# Reshaping a nanobody against a DUF3253 domain protein

The target was a DUF3253 domain-containing protein from the fungal order Mycosphaerellales. Its binding site was a largely helical surface, where acidic side chains lay among nonpolar ones.

Target sequence: MPEDGSDGEHAILKRHLTDFLRKREPPKTFCPSEVARACSAAELTELGFASWRDAMPAIRDIAWQMRESGDLEILQKGNSVGGVGPDEVTGPIRIRRTAG

Starting nanobody: DVQLVESGGGLVQPGGSLRLSCAASGFTSSISSMGWFRQAPGKEREFIGAIKVKSGTTYYAVSEKGRFTISRDNSKNTLYLQMNSLRPEDTAVYYCAASLSRIFGGYKPRFYNYWGQGTLVTVSS

This is the structural model for those sequences.
């Protein structure tokens, strides 16, 4: 259980994202919606989300944080999104574990 | 620290409109998102909507049905809530909140680090 609540919500989503990073071997990719749909109803309730779609902004933010740490890359239309943040990218993205 | 001060509350007749303001001051450069909540007597604080400061992306509770609009004036660090077609059920204390987390954490009060004192909105004939 997270100590003050906010860490716990990130932990649930980060765990799901990390699971996809582990099981989707490069060059395979996945999208944030796959991570969101992996959340159980109980997990969504714990996070305060009415549906899996509500988790999408948080998942994107976590993905960018992990990208900055070097754990994954983010692609749009097959190309790396470069040095931009999540607020500067619109539309569908794909996530892939880094080869390193 | 961040200070949030709401204003614009008051008495309004059903069907009317109000615009609430929330002025943010202090260490505001660290604010990642701002939101509006309300609390009717005997109820928990209810999420209305939020805005990401940098992108301007807005998120609304499903129950709002398009009556409420959130906007922000970045030059004044002021968050707004435009409320239209008000009903007696909208009577509540309205709170402005701010989050420092760059990870949008959902629609619950525990995701917000700073809170205003609230402004009372009464919808009554």
């Amino acid at each position: 259980m997270p100590e003050d609540g906010s860490d716990g919500e990130h932990a649930i989503l980060k765990r799901h994202l990390t699971d996809f990073l582990r099981k989707r071997e490069p060059p395979k990719t996945f999208c944030p919606s796959e991570v969101a749909r992996a959340c159980s109803a109980a997990e969504l309730t714990e996070l305060g989300f009415a549906s899996w779609r509500d988790a999408m902004p948080a998942i994107r933010d976590i993905a960018w944080q992990m990208r900055e740490s070097g754990d994954l890359e983010i692609l749009q239309k097959g190309n790396s999104v470069g040095g931009v943040g999540p607020d500067e990218v619109t539309g569908p993205i794909r996530i892939r574990r880094t080869a390193g | 620290d961040v200070q949030l001060v709401e204003s614009g509350g008051g008495l309004v007749q059903p069907g009317g409109s109000l615009r609430l303001s929330c002025a943010a001051s202090g260490f505001t450069s660290s604010i990642s998102s701002m939101g509006w909540f309300r609390q009717a007597p005997g109820k928990e604080r209810e999420f209305i909507g939020a805005i990401k400061v940098k992108s301007g992306t807005t998120y609304y509770a499903v129950s709002e049905k398009g009556r409420f609009t959130i906007s922000r004036d970045n030059s004044k660090n002021t968050l707004y809530l435009q409320m239209n077609s008000l009903r007696p059920e909208d009577t509540a204390v309205y709170y402005c909140a701010a989050s420092l987390s760059r990870i949008f954490g959902g629609y619950k009060p525990r995701f917000y680090n700073y809170w205003g004192q609230g402004t009372l909105v009464t919808v009554s004939s």

Residues are numbered sequentially along each chain, not by an antibody scheme. All structures and binding outcomes here were predicted, and none was measured.

In the starting model, the binder's CDR2 loop placed Lys52 between target Asp61 and Asp87, and Tyr59 against target Pro57. In CDR3, Ile103 and Phe104 lay along the target helix around Asp61, while Arg110 and Phe111 reached target Glu9. Each step altered the working design, the best sequence found up to then.

## Step 1: Lys52Arg/Gly105Tyr

Binder Lys52 formed salt bridges with target Asp61 and Asp87, whereas Gly105 in CDR3 had no stable contact. The double substitution was predicted to strengthen binding and became the working design.

Arg52 kept the salt bridges. Tyr105 lay against target Ser6, Glu9, His10, Leu13 and Ala58 and hydrogen-bonded to the side chain and backbone of His10, which binder Ile103 no longer touched. Filling the space beside the former glycine probably helped, although neither substitution was tested alone.

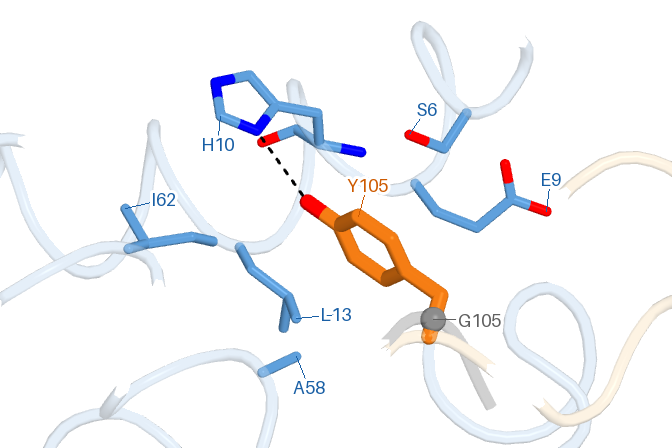
Gly105Tyr beside target Glu9, His10, Leu13 and Ala58, with the old residue in gray, the new one in orange and target residues in blue. Here and below, any dashes link polar atoms that lie close in one sampled model; the discussion ignores those that don't recur across predictions.

## Step 2: Tyr105Asn/Asn113Trp

In CDR3, Tyr105 covered the patch around target His10, and Asn113 grazed target Asp4. Replacing them with asparagine and tryptophan gave a variant that ranked far worse and was discarded.

It could not be placed reliably on the target. A short, polar asparagine may have covered the patch poorly, or the bulky tryptophan may have disturbed the loop.

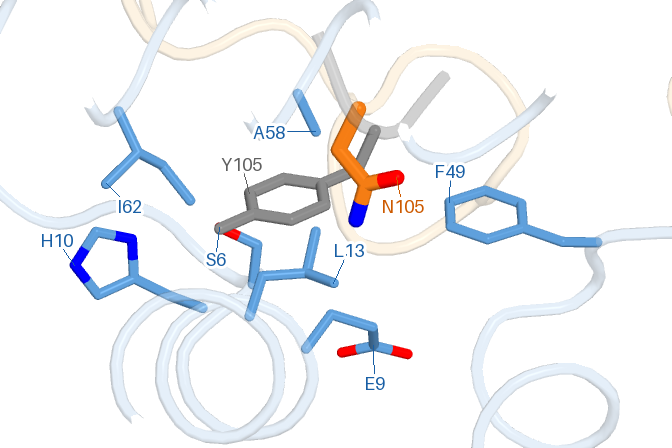
Tyr105Asn, overlaid on the working design's pose, near target Glu9, His10, Leu13 and Ala58.

## Step 3: Arg52Asn/Asn113His

Binder Arg52 bridged target Asp61 and Asp87, while Asn113 only skirted target Asp4. This pair of substitutions was predicted to weaken binding greatly, so the working design stood.

The modelled complex was too uncertain to interpret. Neutral asparagine lacks arginine's charge and reach, which made lost salt bridges a plausible cause, though His113 may have contributed.

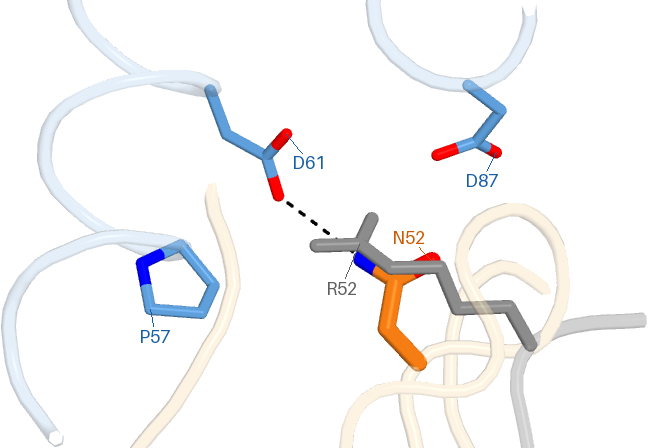
Arg52Asn with target Pro57, Asp61 and Asp87.

## Step 4: Ser55Gly

Ser55 in CDR2 rested against target Asp87 and hydrogen-bonded to it. With glycine there, the design ranked better, and the substitution was carried forward.

Gly55 made only slight contact with Asp87, so the contacts did not explain the gain. Glycine allows backbone angles that are difficult for other residues and may have relaxed the loop.

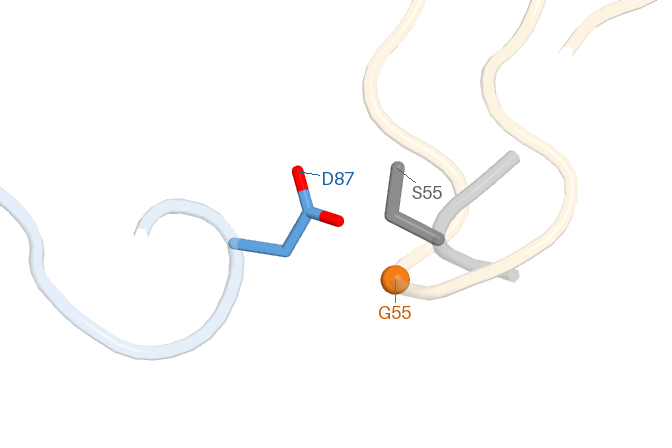
Ser55Gly next to target Asp87.

## Step 5: Arg102His/Phe104His

In the working design, CDR3 Arg102 formed a salt bridge with target Glu68. Binder Phe104 leaned on target Pro57 and made a backbone hydrogen bond to Asp61. Histidines at both positions ranked far worse and were not kept.

No dependable binding geometry emerged. The more polar ring at 104 may have suited the proline less well, or a ring at 102 may have fitted badly.

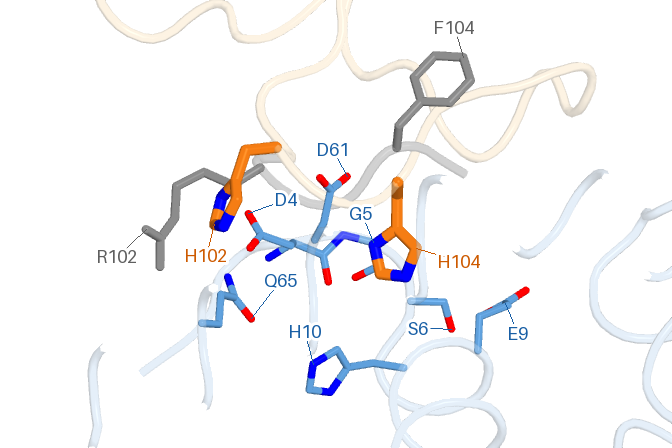
Arg102His/Phe104His, overlaid on the working design's pose, with target Asp4, His10, Asp61 and Gln65.

## Step 6: Gly55Ala/Tyr59Arg

In CDR2, Gly55 lightly touched target Asp87, and Tyr59 sat against target Pro57. The substitutions were predicted to weaken binding and were dropped.

Ala55 met Asp87 more closely, but Arg59 only brushed target Phe49, Asp54 and Pro57. The binder shifted, and its Tyr105 lost the hydrogen bond to the backbone of target His10. Losing either the aromatic contact with proline or glycine's flexibility could have been responsible.

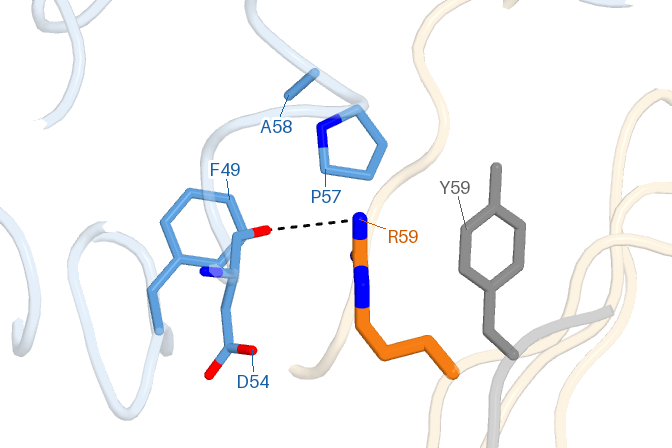
Tyr59Arg near target Phe49, Asp54 and Pro57.

## Step 7: Lys54Arg/Arg110Ser

Lys54 in CDR2 just reached target Asp87 and Glu88. Arg110 in CDR3 formed a salt bridge with target Glu9 and hydrogen bonds to the backbone of Glu46 and Leu47. The variant ranked about the same and was not adopted.

Arg54 remained peripheral, and Ser110 merely grazed Glu9, which binder Phe111 no longer touched. New contacts may have compensated: binder Tyr105 reached target Phe49, and binder Lys108 engaged target Leu47 and the backbone of Glu46.

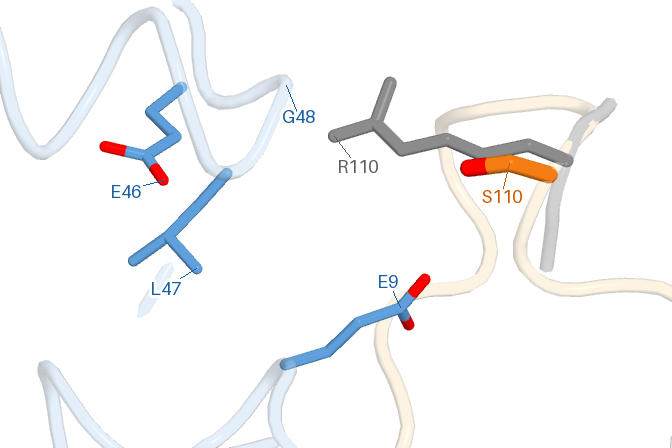
Arg110Ser with target Glu9, Glu46 and Leu47.

## Step 8: Arg110Ser

Here serine replaced binder Arg110 alone, removing its links to target Glu9, Glu46 and Leu47. Predicted binding was essentially unchanged, and the working design kept its arginine.

Ser110 had no lasting contact, and binder Phe111 again left Glu9. However, binder Tyr105 gained target Leu47 and Phe49, and binder Lys54 settled against target Asp87. The salt bridge therefore appeared dispensable, perhaps because other contacts offset its loss.

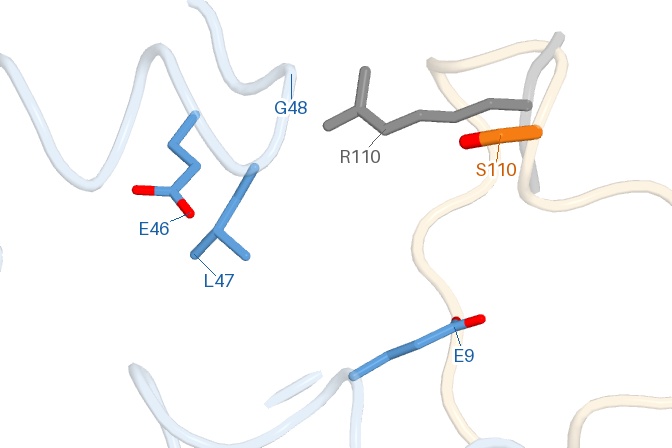
Arg110Ser as a single substitution beside target Glu9, Glu46, Leu47 and Gly48.

## Step 9: Lys54Arg/Thr57Arg

Both CDR2 residues had only glancing contact with target Asp87, and Lys54 also with Glu88. Introducing arginines left the ranking much as it was, and neither was retained.

Arg54 formed a salt bridge with Glu88 and, like binder Arg52, pressed against Asp87. Arg57 hydrogen-bonded to the backbone of target Val89 but approached target Arg60, so repulsion may have cancelled the gains.

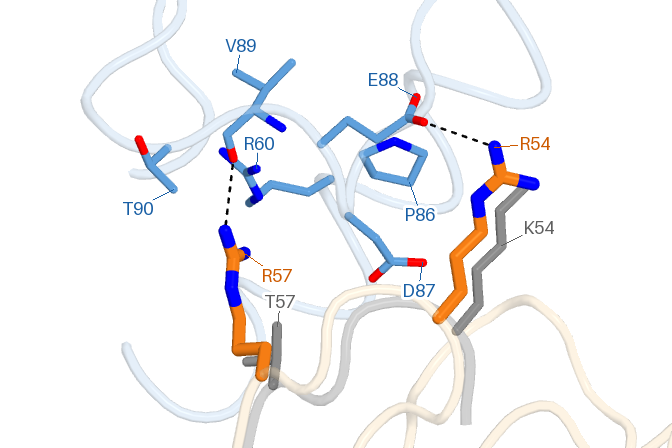
Lys54Arg/Thr57Arg among target Arg60, Asp87, Glu88 and Val89.

## Step 10: Val53Leu/Thr57Arg

In CDR2, Val53 made no regular target contact, and Thr57 lay at the edge of target Asp87. This combination had little predicted effect on binding and was set aside.

Leu53 stayed off the target, while Arg57 again combined a hydrogen bond to the backbone of target Val89 with closeness to Arg60. Binder Lys108 gained a salt bridge to target Glu9 and replaced binder Arg110 in bonding to the backbone of target Glu46. Gains and costs apparently balanced.

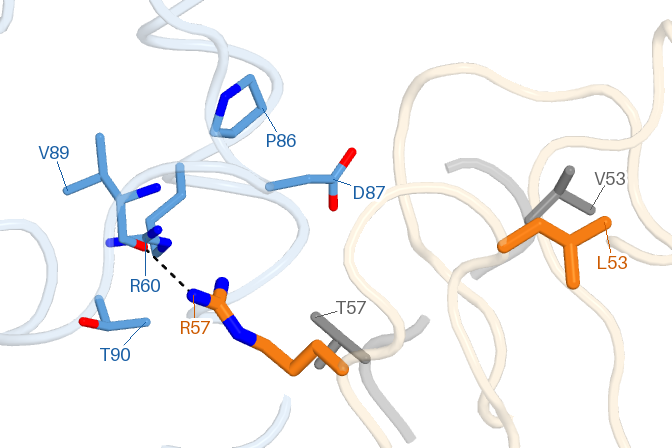
Val53Leu/Thr57Arg with target Arg60, Asp87 and Val89.

## Step 11: Arg102Lys/Lys108Glu

In CDR3, Arg102 paired with target Glu68, and Lys108 lay over target Gly48. The variant ranked level with the working design, which stayed in place.

Lys102 lost the salt bridge and only skimmed target Asp61 and Gln65. Glu108 kept the Gly48 contact, and binder Tyr105 gained a hydrogen bond to the backbone of target Glu9. Neither the Glu68 bridge nor a positive charge at 108 seemed essential.

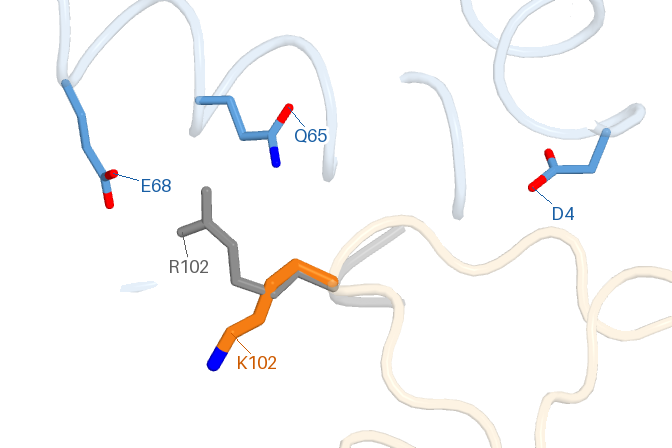
Arg102Lys near target Asp4, Gln65 and Glu68.

## Step 12: Tyr105Leu/Lys108Asp

Binder Tyr105 now touched target Glu9 and Ala58 and hydrogen-bonded to the backbone of His10, while binder Lys108 touched target Gly48. Predicted binding weakened sharply with these substitutions, and both were rejected.

The model gave no trustworthy contacts. Branched leucine may have fitted the patch poorly, or the short aspartate may have held its charge unfavorably near the acidic surface.

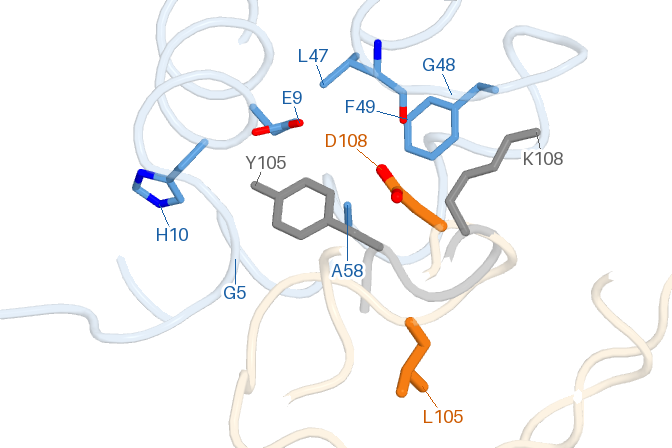
Tyr105Leu/Lys108Asp, overlaid on the working design's pose, with target Glu9, His10, Gly48 and Ala58.

## Step 13: Arg102Tyr

Tyrosine replaced binder Arg102, the partner of target Glu68. This single substitution ranked far worse and was not carried forward.

The binder's position became uncertain. Because the Lys102 variant had given up the same salt bridge without penalty, the rigid ring was the likelier cause, consistent with the His102 variant.

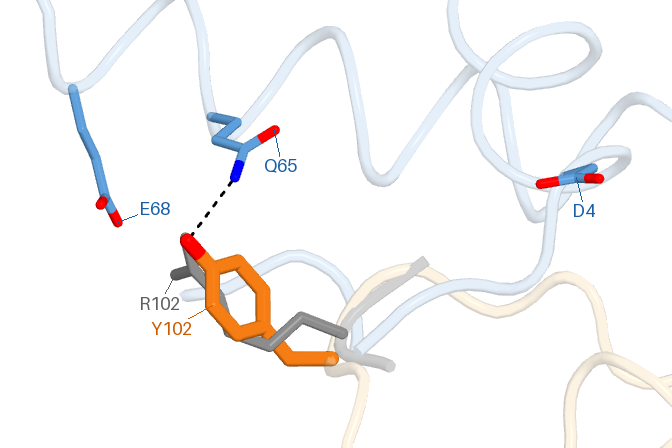
Arg102Tyr with target Asp4, Gln65 and Glu68.

## Step 14: Leu100Glu/Ile103Leu

In CDR3, Leu100 had no persistent target contact, whereas Ile103 nestled among target Asp4, Ala58, Asp61, Ile62 and Gln65. A large weakening of binding was predicted, and the pair was discarded.

No reliable complex was obtained. Moving the side-chain branch at 103 may have spoiled a close fit, or a charge at 100 may have destabilized the loop.

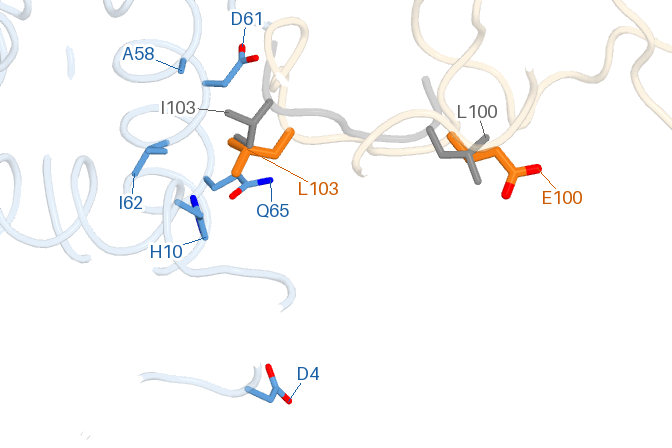
Leu100Glu/Ile103Leu with target Ala58, Asp61, Ile62 and Gln65.

## Step 15: Ser32Tyr/Phe111Tyr

Ser32 in CDR1 lacked a stable target contact, and Phe111 in CDR3 rested on target Glu9. The variant ranked better and became the working design.

Tyr111 kept that contact and added hydrogen bonds to Glu9 and the backbone of target Leu47. Binder Lys54 also closed on target Asp87, and binder Tyr107 hydrogen-bonded to the backbone of target Asp54. The new hydroxyl at 111 offered a plausible explanation, but Tyr32, still off the target, may have acted indirectly.

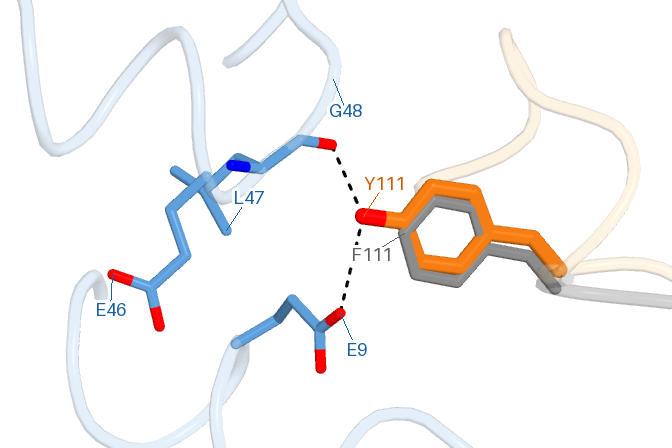
Phe111Tyr beside target Glu9 and Leu47.

## Step 16: Arg102Ser/Tyr105Met

By now, binder Arg102 only brushed target Asp4, Asp61 and Gln65. Binder Tyr105 touched target Glu9, Leu13 and Ala58 and hydrogen-bonded to the backbone of His10. Together, the substitutions were predicted to strengthen binding, and both were kept.

Ser102 hydrogen-bonded to Gln65, Met105 lay against target Glu9, His10, Leu47 and Phe49, and binder Ile103 regained His10. Flexible, unbranched methionine may have followed this surface better than tyrosine or leucine, and serine may have eased crowding. Their contributions were not separated.

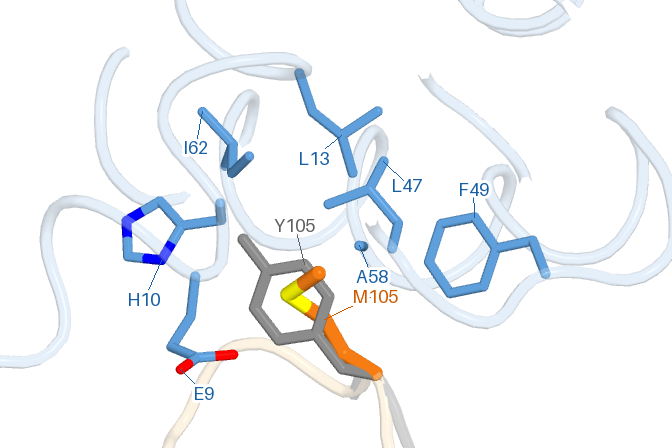
Tyr105Met among target Glu9, His10, Leu47 and Phe49.

## Step 17: Arg52Asn/Ile103Arg

Binder Arg52 still bridged target Asp61 and Asp87, and binder Ile103 sat among target His10, Ala58, Asp61, Ile62 and Gln65. The variant ranked far worse, leaving the working design unchanged.

Its binding mode could not be established. Likely causes were the loss of the salt bridges, the placement of a long, charged side chain in a partly nonpolar site, or both.

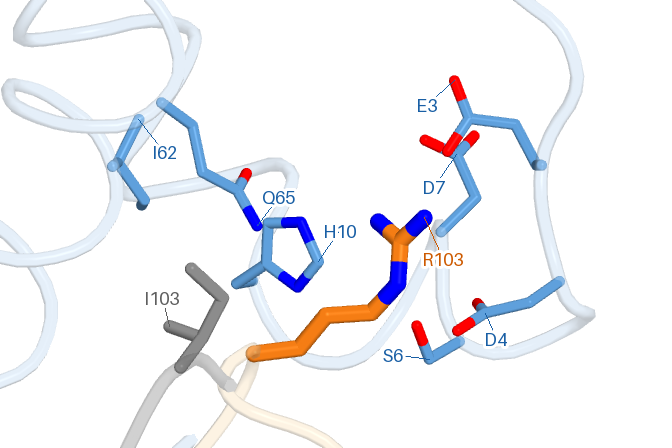
Ile103Arg, overlaid on the working design's pose, near target His10, Ile62 and Gln65.

## The resulting design

The best design came from step 16 and carried Ser32Tyr/Lys52Arg/Ser55Gly/Arg102Ser/Gly105Met/Phe111Tyr. It ranked far better than the starting nanobody, and its interface was predicted with confidence.

Final sequence: DVQLVESGGGLVQPGGSLRLSCAASGFTSSIYSMGWFRQAPGKEREFIGAIRVKGGTTYYAVSEKGRFTISRDNSKNTLYLQMNSLRPEDTAVYYCAASLSSIFMGYKPRYYNYWGQGTLVTVSS

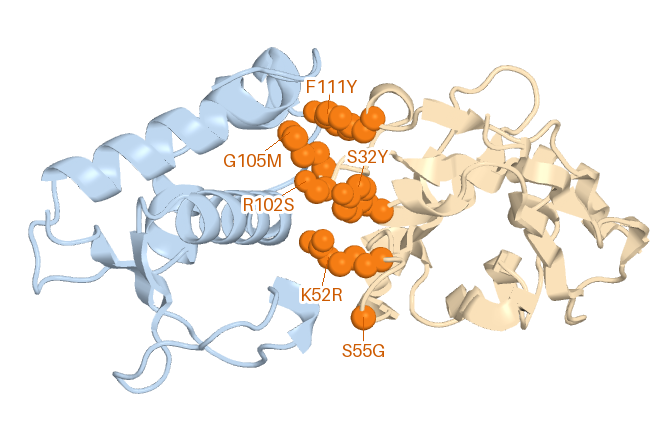
The final complex, with the target in pale blue, the binder in pale orange and the substituted side chains as orange spheres.

## What the target asked of a binder

The predictions favored a nonpolar CDR3 center: Ile103 against target Ala58 and Ile62, Phe104 against target Pro57, and methionine or tyrosine at 105 beside target Glu9 and His10. Around it, the best design used a small, polar Ser102 facing target Gln65 and a hydrogen-bonding Tyr111 between target Glu9 and Leu47.

In CDR2, they favored a long, positive side chain at 52 between target Asp61 and Asp87, glycine at 55 and an aromatic ring at 59. Extra arginines at binder positions 54 and 57 brought no net gain, and the positive charges at 108 and 110 appeared optional.

The clearest substitution to avoid was tyrosine at 102. Binders with Asn52, Arg59, His102, Leu103, Arg103, His104, Asn105 or Leu105 also ranked worse, although each carried a second substitution that could have shared the blame.